# Redesigning a minibinder against a SycD/LcrH chaperone

The target is a putative type III secretion chaperone, SycD/LcrH, from Parachlamydiaceae.

Target sequence: MKGSRGTKGQMKKEALDSSFQEDEKFQKAYSDIMNRMFKDGMTPKDAMGVNSNVLESIYAQAYRLYNTGKYIEATHLFRILIMMNVTEPKYTLGLAACFHMLKEYKNAIQTYTMCSTIDPNTPIPYYHSSDCFIQMKDYLSAMLCLQLAIDKSENRPEFAKIKERATMSLESLKQQNLPSTPVTMEEEEI

Starting binder: MTKQEEPAEVFLAFLKSISEGDSEESKSLRKIIKEILEIMIKSYEEQGNYKMAEKFKNFKEENYD

Every structure and binding effect here is a computed prediction, presumably a reasonable guess, and none has been measured.

## L29F/E35D

What does L29F/E35D do to the strength of the complex? It is predicted to weaken it, so the starting design remains the running best.

Both changes lie in the binder's second helix. Phenylalanine at 29 keeps leucine's contact with target H76 and also reaches I80. Aspartate at 35, one carbon shorter than glutamate, loses the hydrogen bond to target Q61, and binder I32 parts from target E73. These losses may outweigh the added contact, but neither change is tested alone.

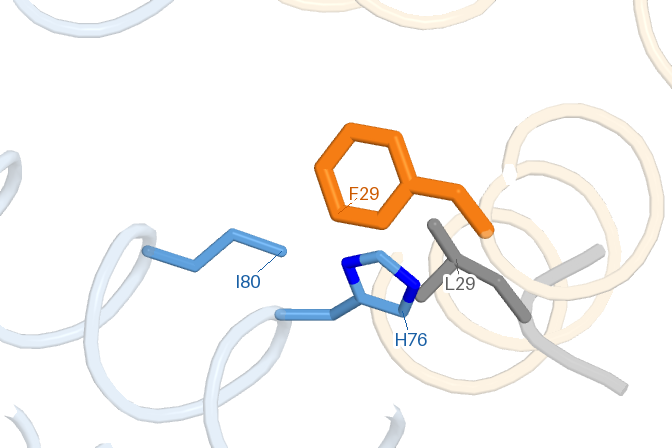
L29F beside target H76 and I80, with the old side chain gray, the new one orange and target residues blue. Throughout, dashed lines are the polar contacts of just the one model drawn; the description keeps to bonds found in a majority of the models.

## M40R

Would the M40R mutant be expected to bind less well than the running best? Yes, far weaker binding is predicted, and the change is dropped.

Binder M40, in the second helix, only grazes target V50, V54 and M84, yet with arginine there the binder cannot be placed reliably. Those neighbors are all nonpolar, so the likely trouble is a long, charged side chain with nothing to pair with.

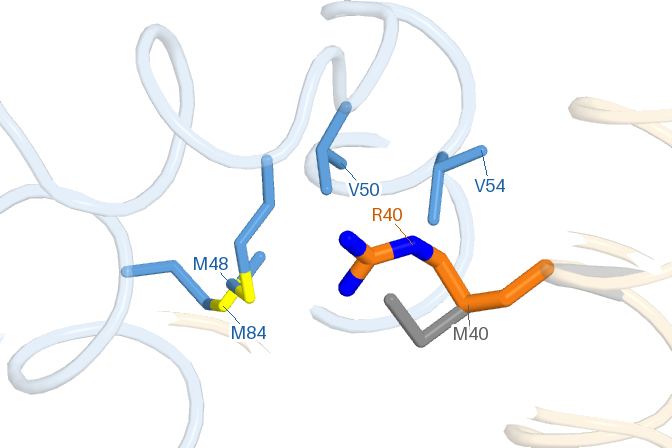
M40R laid onto the earlier design's pose, near target M48, V50, V54 and M84.

## V10L/S17P

V10L/S17P: keep or toss, binding-wise? Toss; predicted binding worsens.

In the binder's first helix, leucine at 10 meets target I33 and R36 just as valine does, while proline at 17 gives up serine's faint touch on target K25. Binder E6 gains a salt bridge to target R36, but binder I32 and I36 lose target E73 and L77, respectively. Proline lacks the backbone hydrogen that helices rely on and may distort this one, though V10L could share the blame.

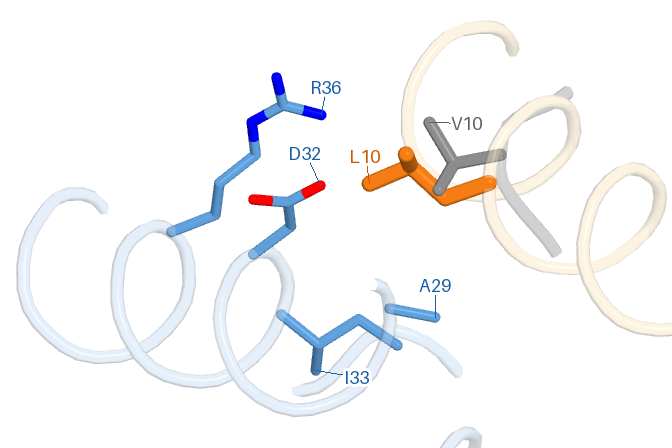
V10L with target A29, D32, I33 and R36.

## I32M

Is this binder improved by I32M? It appears so: predicted binding strengthens, and this mutant becomes the running best.

Isoleucine at 32, in the second helix, rests against target E73 and L77. Methionine keeps both and adds H76. Elsewhere, binder E25 gains a hydrogen bond to target H76 and binder M40 settles against target V50, although binder I36 loses target L77. Longer and unbranched, methionine probably follows this target helix more closely while staying nonpolar.

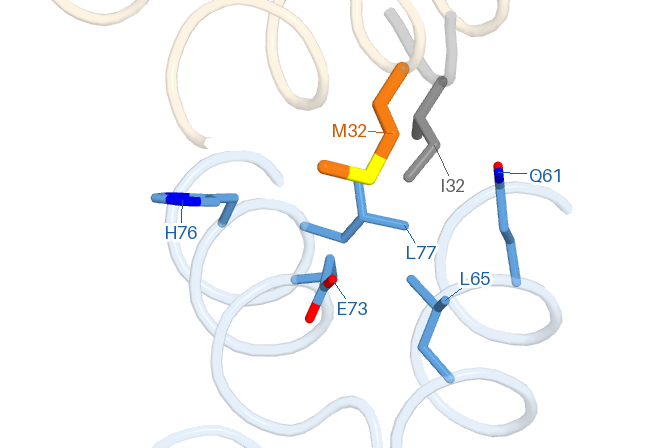
I32M among target Q61, L65, E73, H76 and L77.

## F11N/E25I

Does binding survive F11N/E25I intact? No, it is predicted to weaken severely, and the pair is discarded.

In the running best, F11 of the first helix nestles among target M48, I80 and M84, while E25 of the second touches target I72 and hydrogen-bonds to H76. The mutant has no dependable placement from which to read contacts. Small, polar asparagine seems a poor match for that greasy patch, and isoleucine's side chain cannot form hydrogen bonds, so either change could contribute.

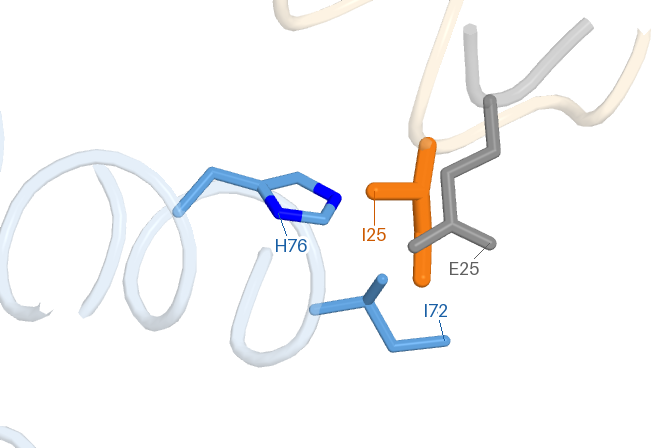
E25I laid onto the earlier design's pose, beside target I72 and H76.

## L29F/F56V

What does L29F/F56V do to the strength of the complex? It greatly weakens the modelled complex, so the running best stands.

Phenylalanine at 29 again reaches target I80 as well as H76. Position 56, in the binder's third helix, only brushes target M48 with either side chain. Meanwhile, binder E25 loses its hold on target I72 and its hydrogen bond to H76, and binder Q47 loses its bond to the backbone of target G49. The new ring may shift the second helix, or shrinking F56 may loosen the binder's own fold.

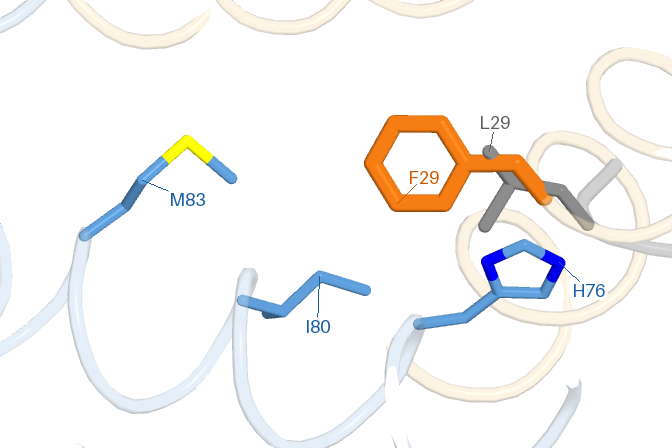
L29F with target H76, I80 and M83.

## I36Y

Would the I36Y mutant be expected to bind less well than the running best? Yes, much weaker binding is predicted, and isoleucine stays.

Both side chains contact target I58 from the second helix, but tyrosine loses target I80. Binder I39 also leaves target V54, even as binder M40 reaches it and binder F14 picks up target R79. The site seems sized for a compact aliphatic residue, with little room for a rigid ring and its hydroxyl.

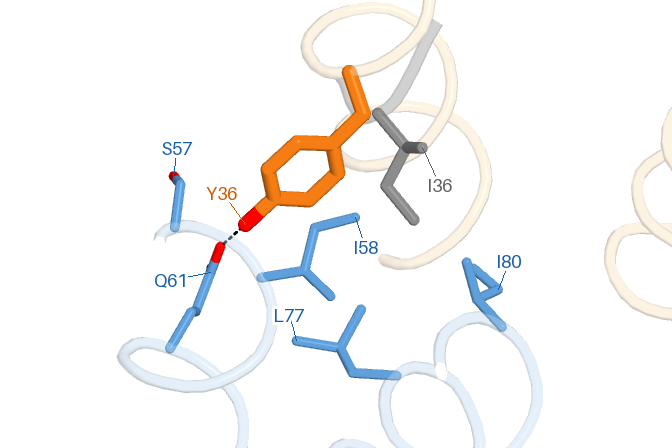
I36Y among target S57, I58, Q61, L77 and I80.

## E25S/M32Y

E25S/M32Y: keep or toss, binding-wise? Either, since predicted binding is about the same. The running best is retained.

Serine at 25 preserves the hydrogen bond to target H76 but no longer lies snugly against that residue or I72. Tyrosine at 32 keeps target E73 and L77, trading H76 for Q61 and L65. Position 32 apparently has room for a large ring, although a gain from one change could be masking a loss from the other.

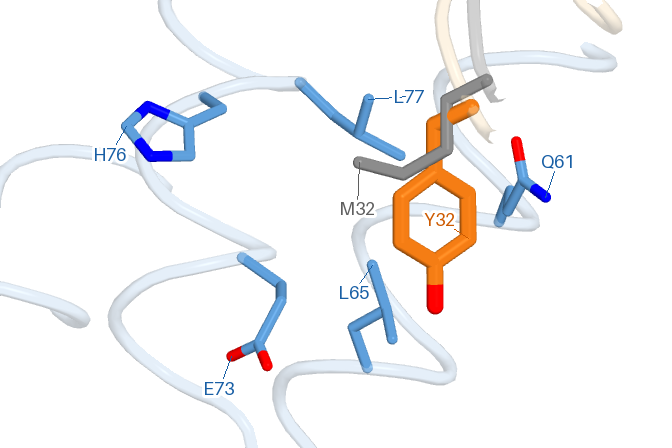
M32Y among target Q61, L65, E73, H76 and L77.

## L29Q

Is this binder improved by L29Q? It appears not; computed binding worsens, and leucine stays.

Glutamine still lies against target H76, but binder E25, a helical turn away, loses target I72. Leucine's shape may seat this end of the helix better than an amide does, though so small a difference in contacts explains the result only partly.

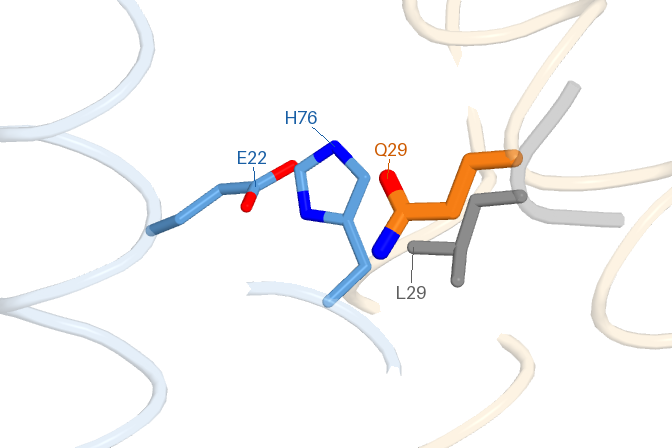
L29Q with target E22 and H76.

## F11V/M32Q

Does binding survive F11V/M32Q intact? No, it is expected to weaken, and neither change is kept.

Valine at 11 holds target M48 and M84 but falls short of I80. Glutamine at 32 retains target L77 while losing E73 and H76. Binder M40 also leaves target M84, and new contacts from binder P7 to target P44 and binder F56 to target M48 do not make up the difference. Both changes remove nonpolar surface, a plausible cause that cannot be pinned on either alone.

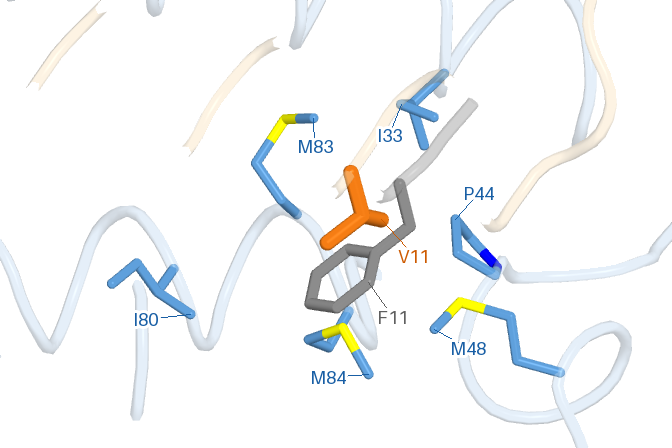
F11V among target I33, P44, M48, I80, M83 and M84.

## Y44Q

What does Y44Q do to the strength of the complex? Nothing notable is predicted, so the running best keeps tyrosine.

Binder Y44, late in the second helix, hydrogen-bonds to the backbone of target M48. Glutamine does the same and also bonds to the backbone of G49, while binder M40 trades target V50 for M48. This suggests that the aromatic ring is dispensable when another neutral hydrogen-bond donor takes over.

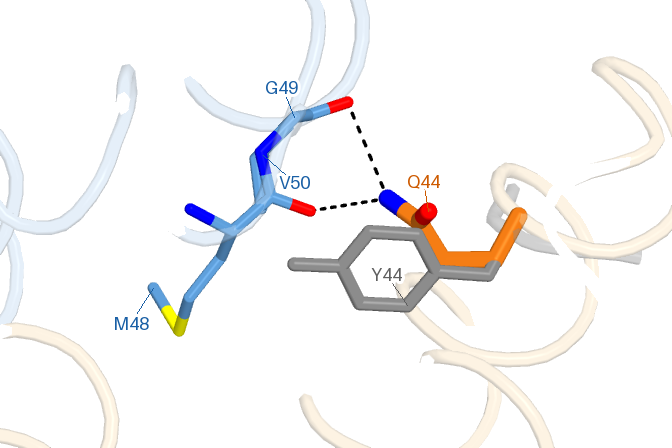
Y44Q beside target M48, G49 and V50.

## S28K/M40S

Would the S28K/M40S mutant be expected to bind less well than the running best? No, comparable binding is predicted, though the pair is not carried forward.

In the second helix, lysine at 28 turns serine's glancing contact with target E73 into a salt bridge. Serine at 40 gives up methionine's close fit with target V50 and M84 and merely skims V54 and M84. The effects may cancel, or both may be small. Position 40 seems to accept a small neutral residue more readily than arginine.

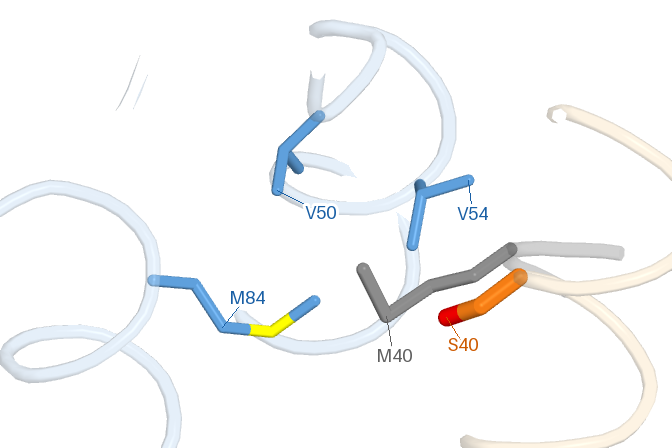
M40S near target V50, V54 and M84.

## K3F/P7V

K3F/P7V: keep or toss, binding-wise? Keep; predicted binding improves, and both changes join I32M in the running best.

At the start of the first helix, binder K3 hardly reaches target A47, whereas phenylalanine lies across target I33, R36 and M37. Proline at 7 contacts target A47, and valine extends that to M37, P44 and M48. Binder Q4 gains a hydrogen bond to the backbone of target M48, while binder F14 and M40 lose target A29 and M84, respectively. Covering this largely hydrophobic surface probably explains the gain, with the credit belonging to the pair.

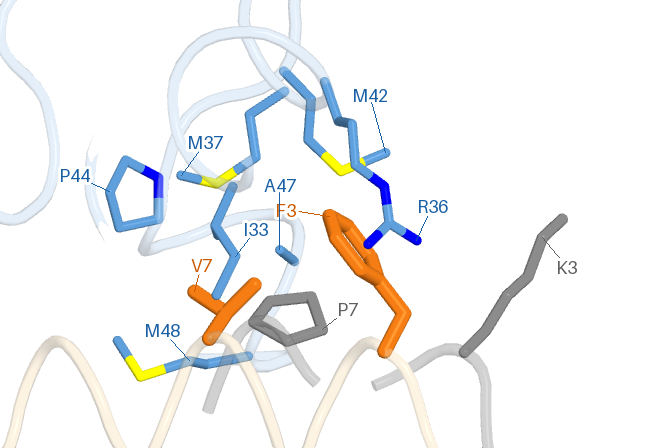
K3F/P7V with target I33, R36, M37, M42, P44, A47 and M48.

## Q4M/M52S

Is this binder improved by Q4M/M52S? It appears not; modelled binding hardly moves, and the running best stands.

Methionine at 4, in the first helix, loses glutamine's hydrogen bond to the backbone of target M48 but still touches that residue and adds A47. Serine at 52, in the third helix, sheds a marginal contact with target M48. Nonpolar contact may roughly repay the lost bond.

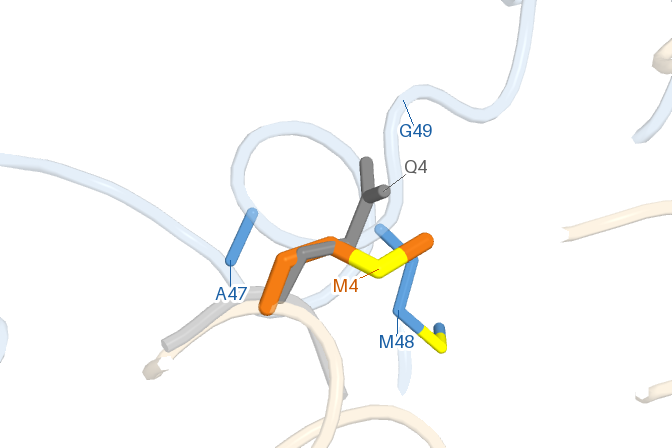
Q4M beside target A47, M48 and G49.

## F14Q

Does binding survive F14Q intact? Yes, it is predicted to be essentially intact, though the running best keeps phenylalanine.

Binder F14, in the first helix, leans on target I80 and M83. Glutamine keeps M83 and exchanges I80 for target F26. The position may be open enough for glutamine's carbons to touch the target while its amide stays in water.

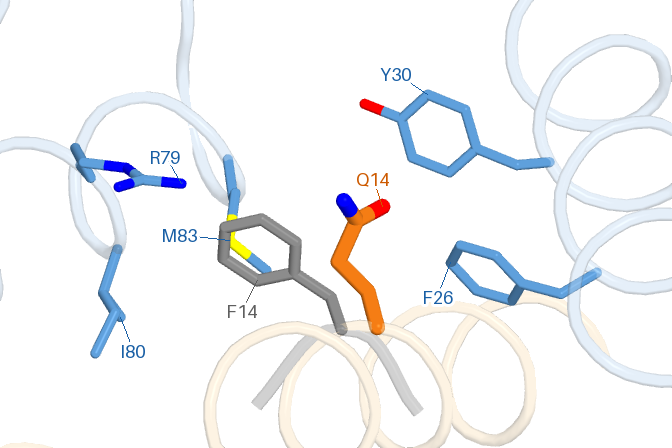
F14Q among target F26, Y30, R79, I80 and M83.

## I39V/Y44R

What does I39V/Y44R do to the strength of the complex? It sharply reduces the predicted strength, and both changes are rejected.

Locally, little happens in the second helix: valine at 39 still meets target V54, and arginine at 44 keeps the hydrogen bond to the backbone of target M48 while also pressing against that residue. In the first helix, however, binder Q4 and A8 lose target M48, and binder F3 gains target D40 and M42. Arginine may crowd that helix away from target M48, but a cost from the shorter valine cannot be excluded.

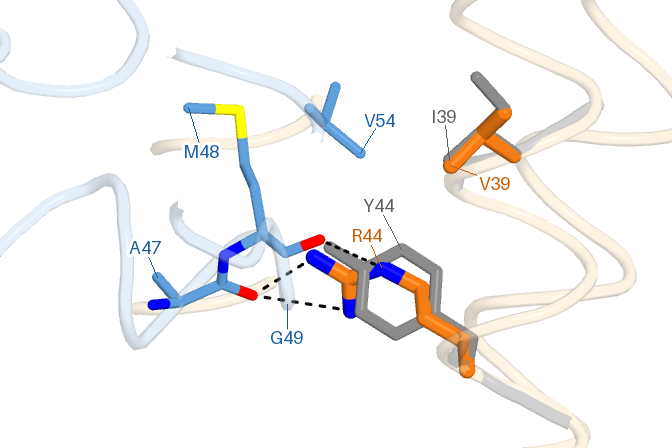
I39V/Y44R with the old binder laid onto the new pose, near target A47, M48, G49 and V54.

## A13M/L29R

Would the A13M/L29R mutant be expected to bind less well than the running best? No, similar binding is predicted, and the running best is unchanged.

Methionine at 13, in the first helix, contacts target F26 as alanine does, and arginine at 29 contacts target H76 as leucine does. The contacts do not explain why this pair fares better than L29Q. Arginine's long carbon stem may stand in for leucine, or A13M may offset a loss.

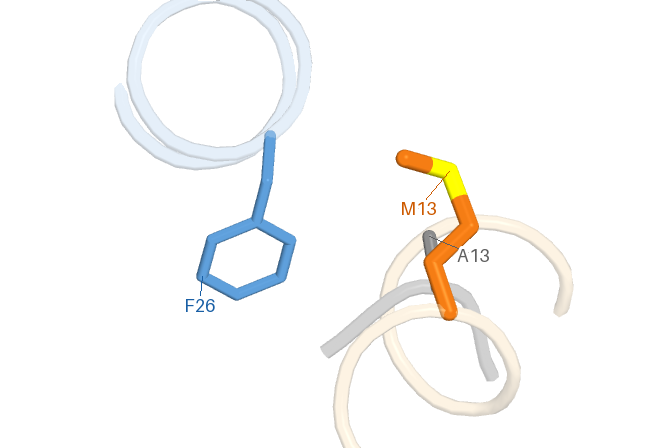
A13M beside target F26.

## The resulting design

The best design overall is K3F/P7V/I32M. It is predicted to bind far better than the starting design, and its interface is modelled with confidence.

Final binder: MTFQEEVAEVFLAFLKSISEGDSEESKSLRKMIKEILEIMIKSYEEQGNYKMAEKFKNFKEENYD

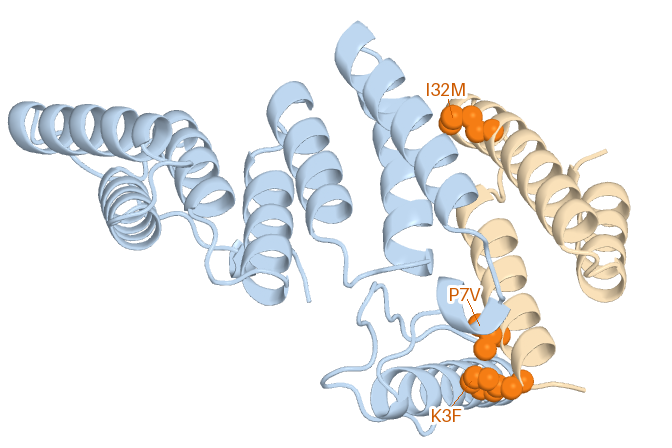
The final complex, with the target pale blue, the binder pale orange and the K3F/P7V/I32M side chains as orange spheres.

## What this target wants from a binder

The predictions favor two helices presenting a broad nonpolar face. On the binder's first helix, an aromatic residue at 3 together with valine at 7 covers target I33, M37, P44, A47 and M48. A large hydrophobic residue appears preferred at 11, facing target M48, I80, M83 and M84, although its replacements are tested only alongside other changes. On the second helix, the predictions favor flexible methionine at 32 against target L65, E73 and L77, compact isoleucine at 36 against target I58, and leucine at 29 against target H76.

Polar contacts border this face. Neutral donors at binder positions 4, 44 and 47 bond to the backbone of target M48 and G49, and binder E6 pairs with target R36. Glutamine at 14 or 44 leaves predicted binding about level.

The predictions argue most directly against arginine at 40, tyrosine at 36 and glutamine at 29. Paired changes also cast doubt on small residues at 11, proline at 17, phenylalanine at 29 and arginine at 44. An added contact is not enough by itself, since several mutants gain one locally while losing contacts elsewhere and are predicted to bind less well.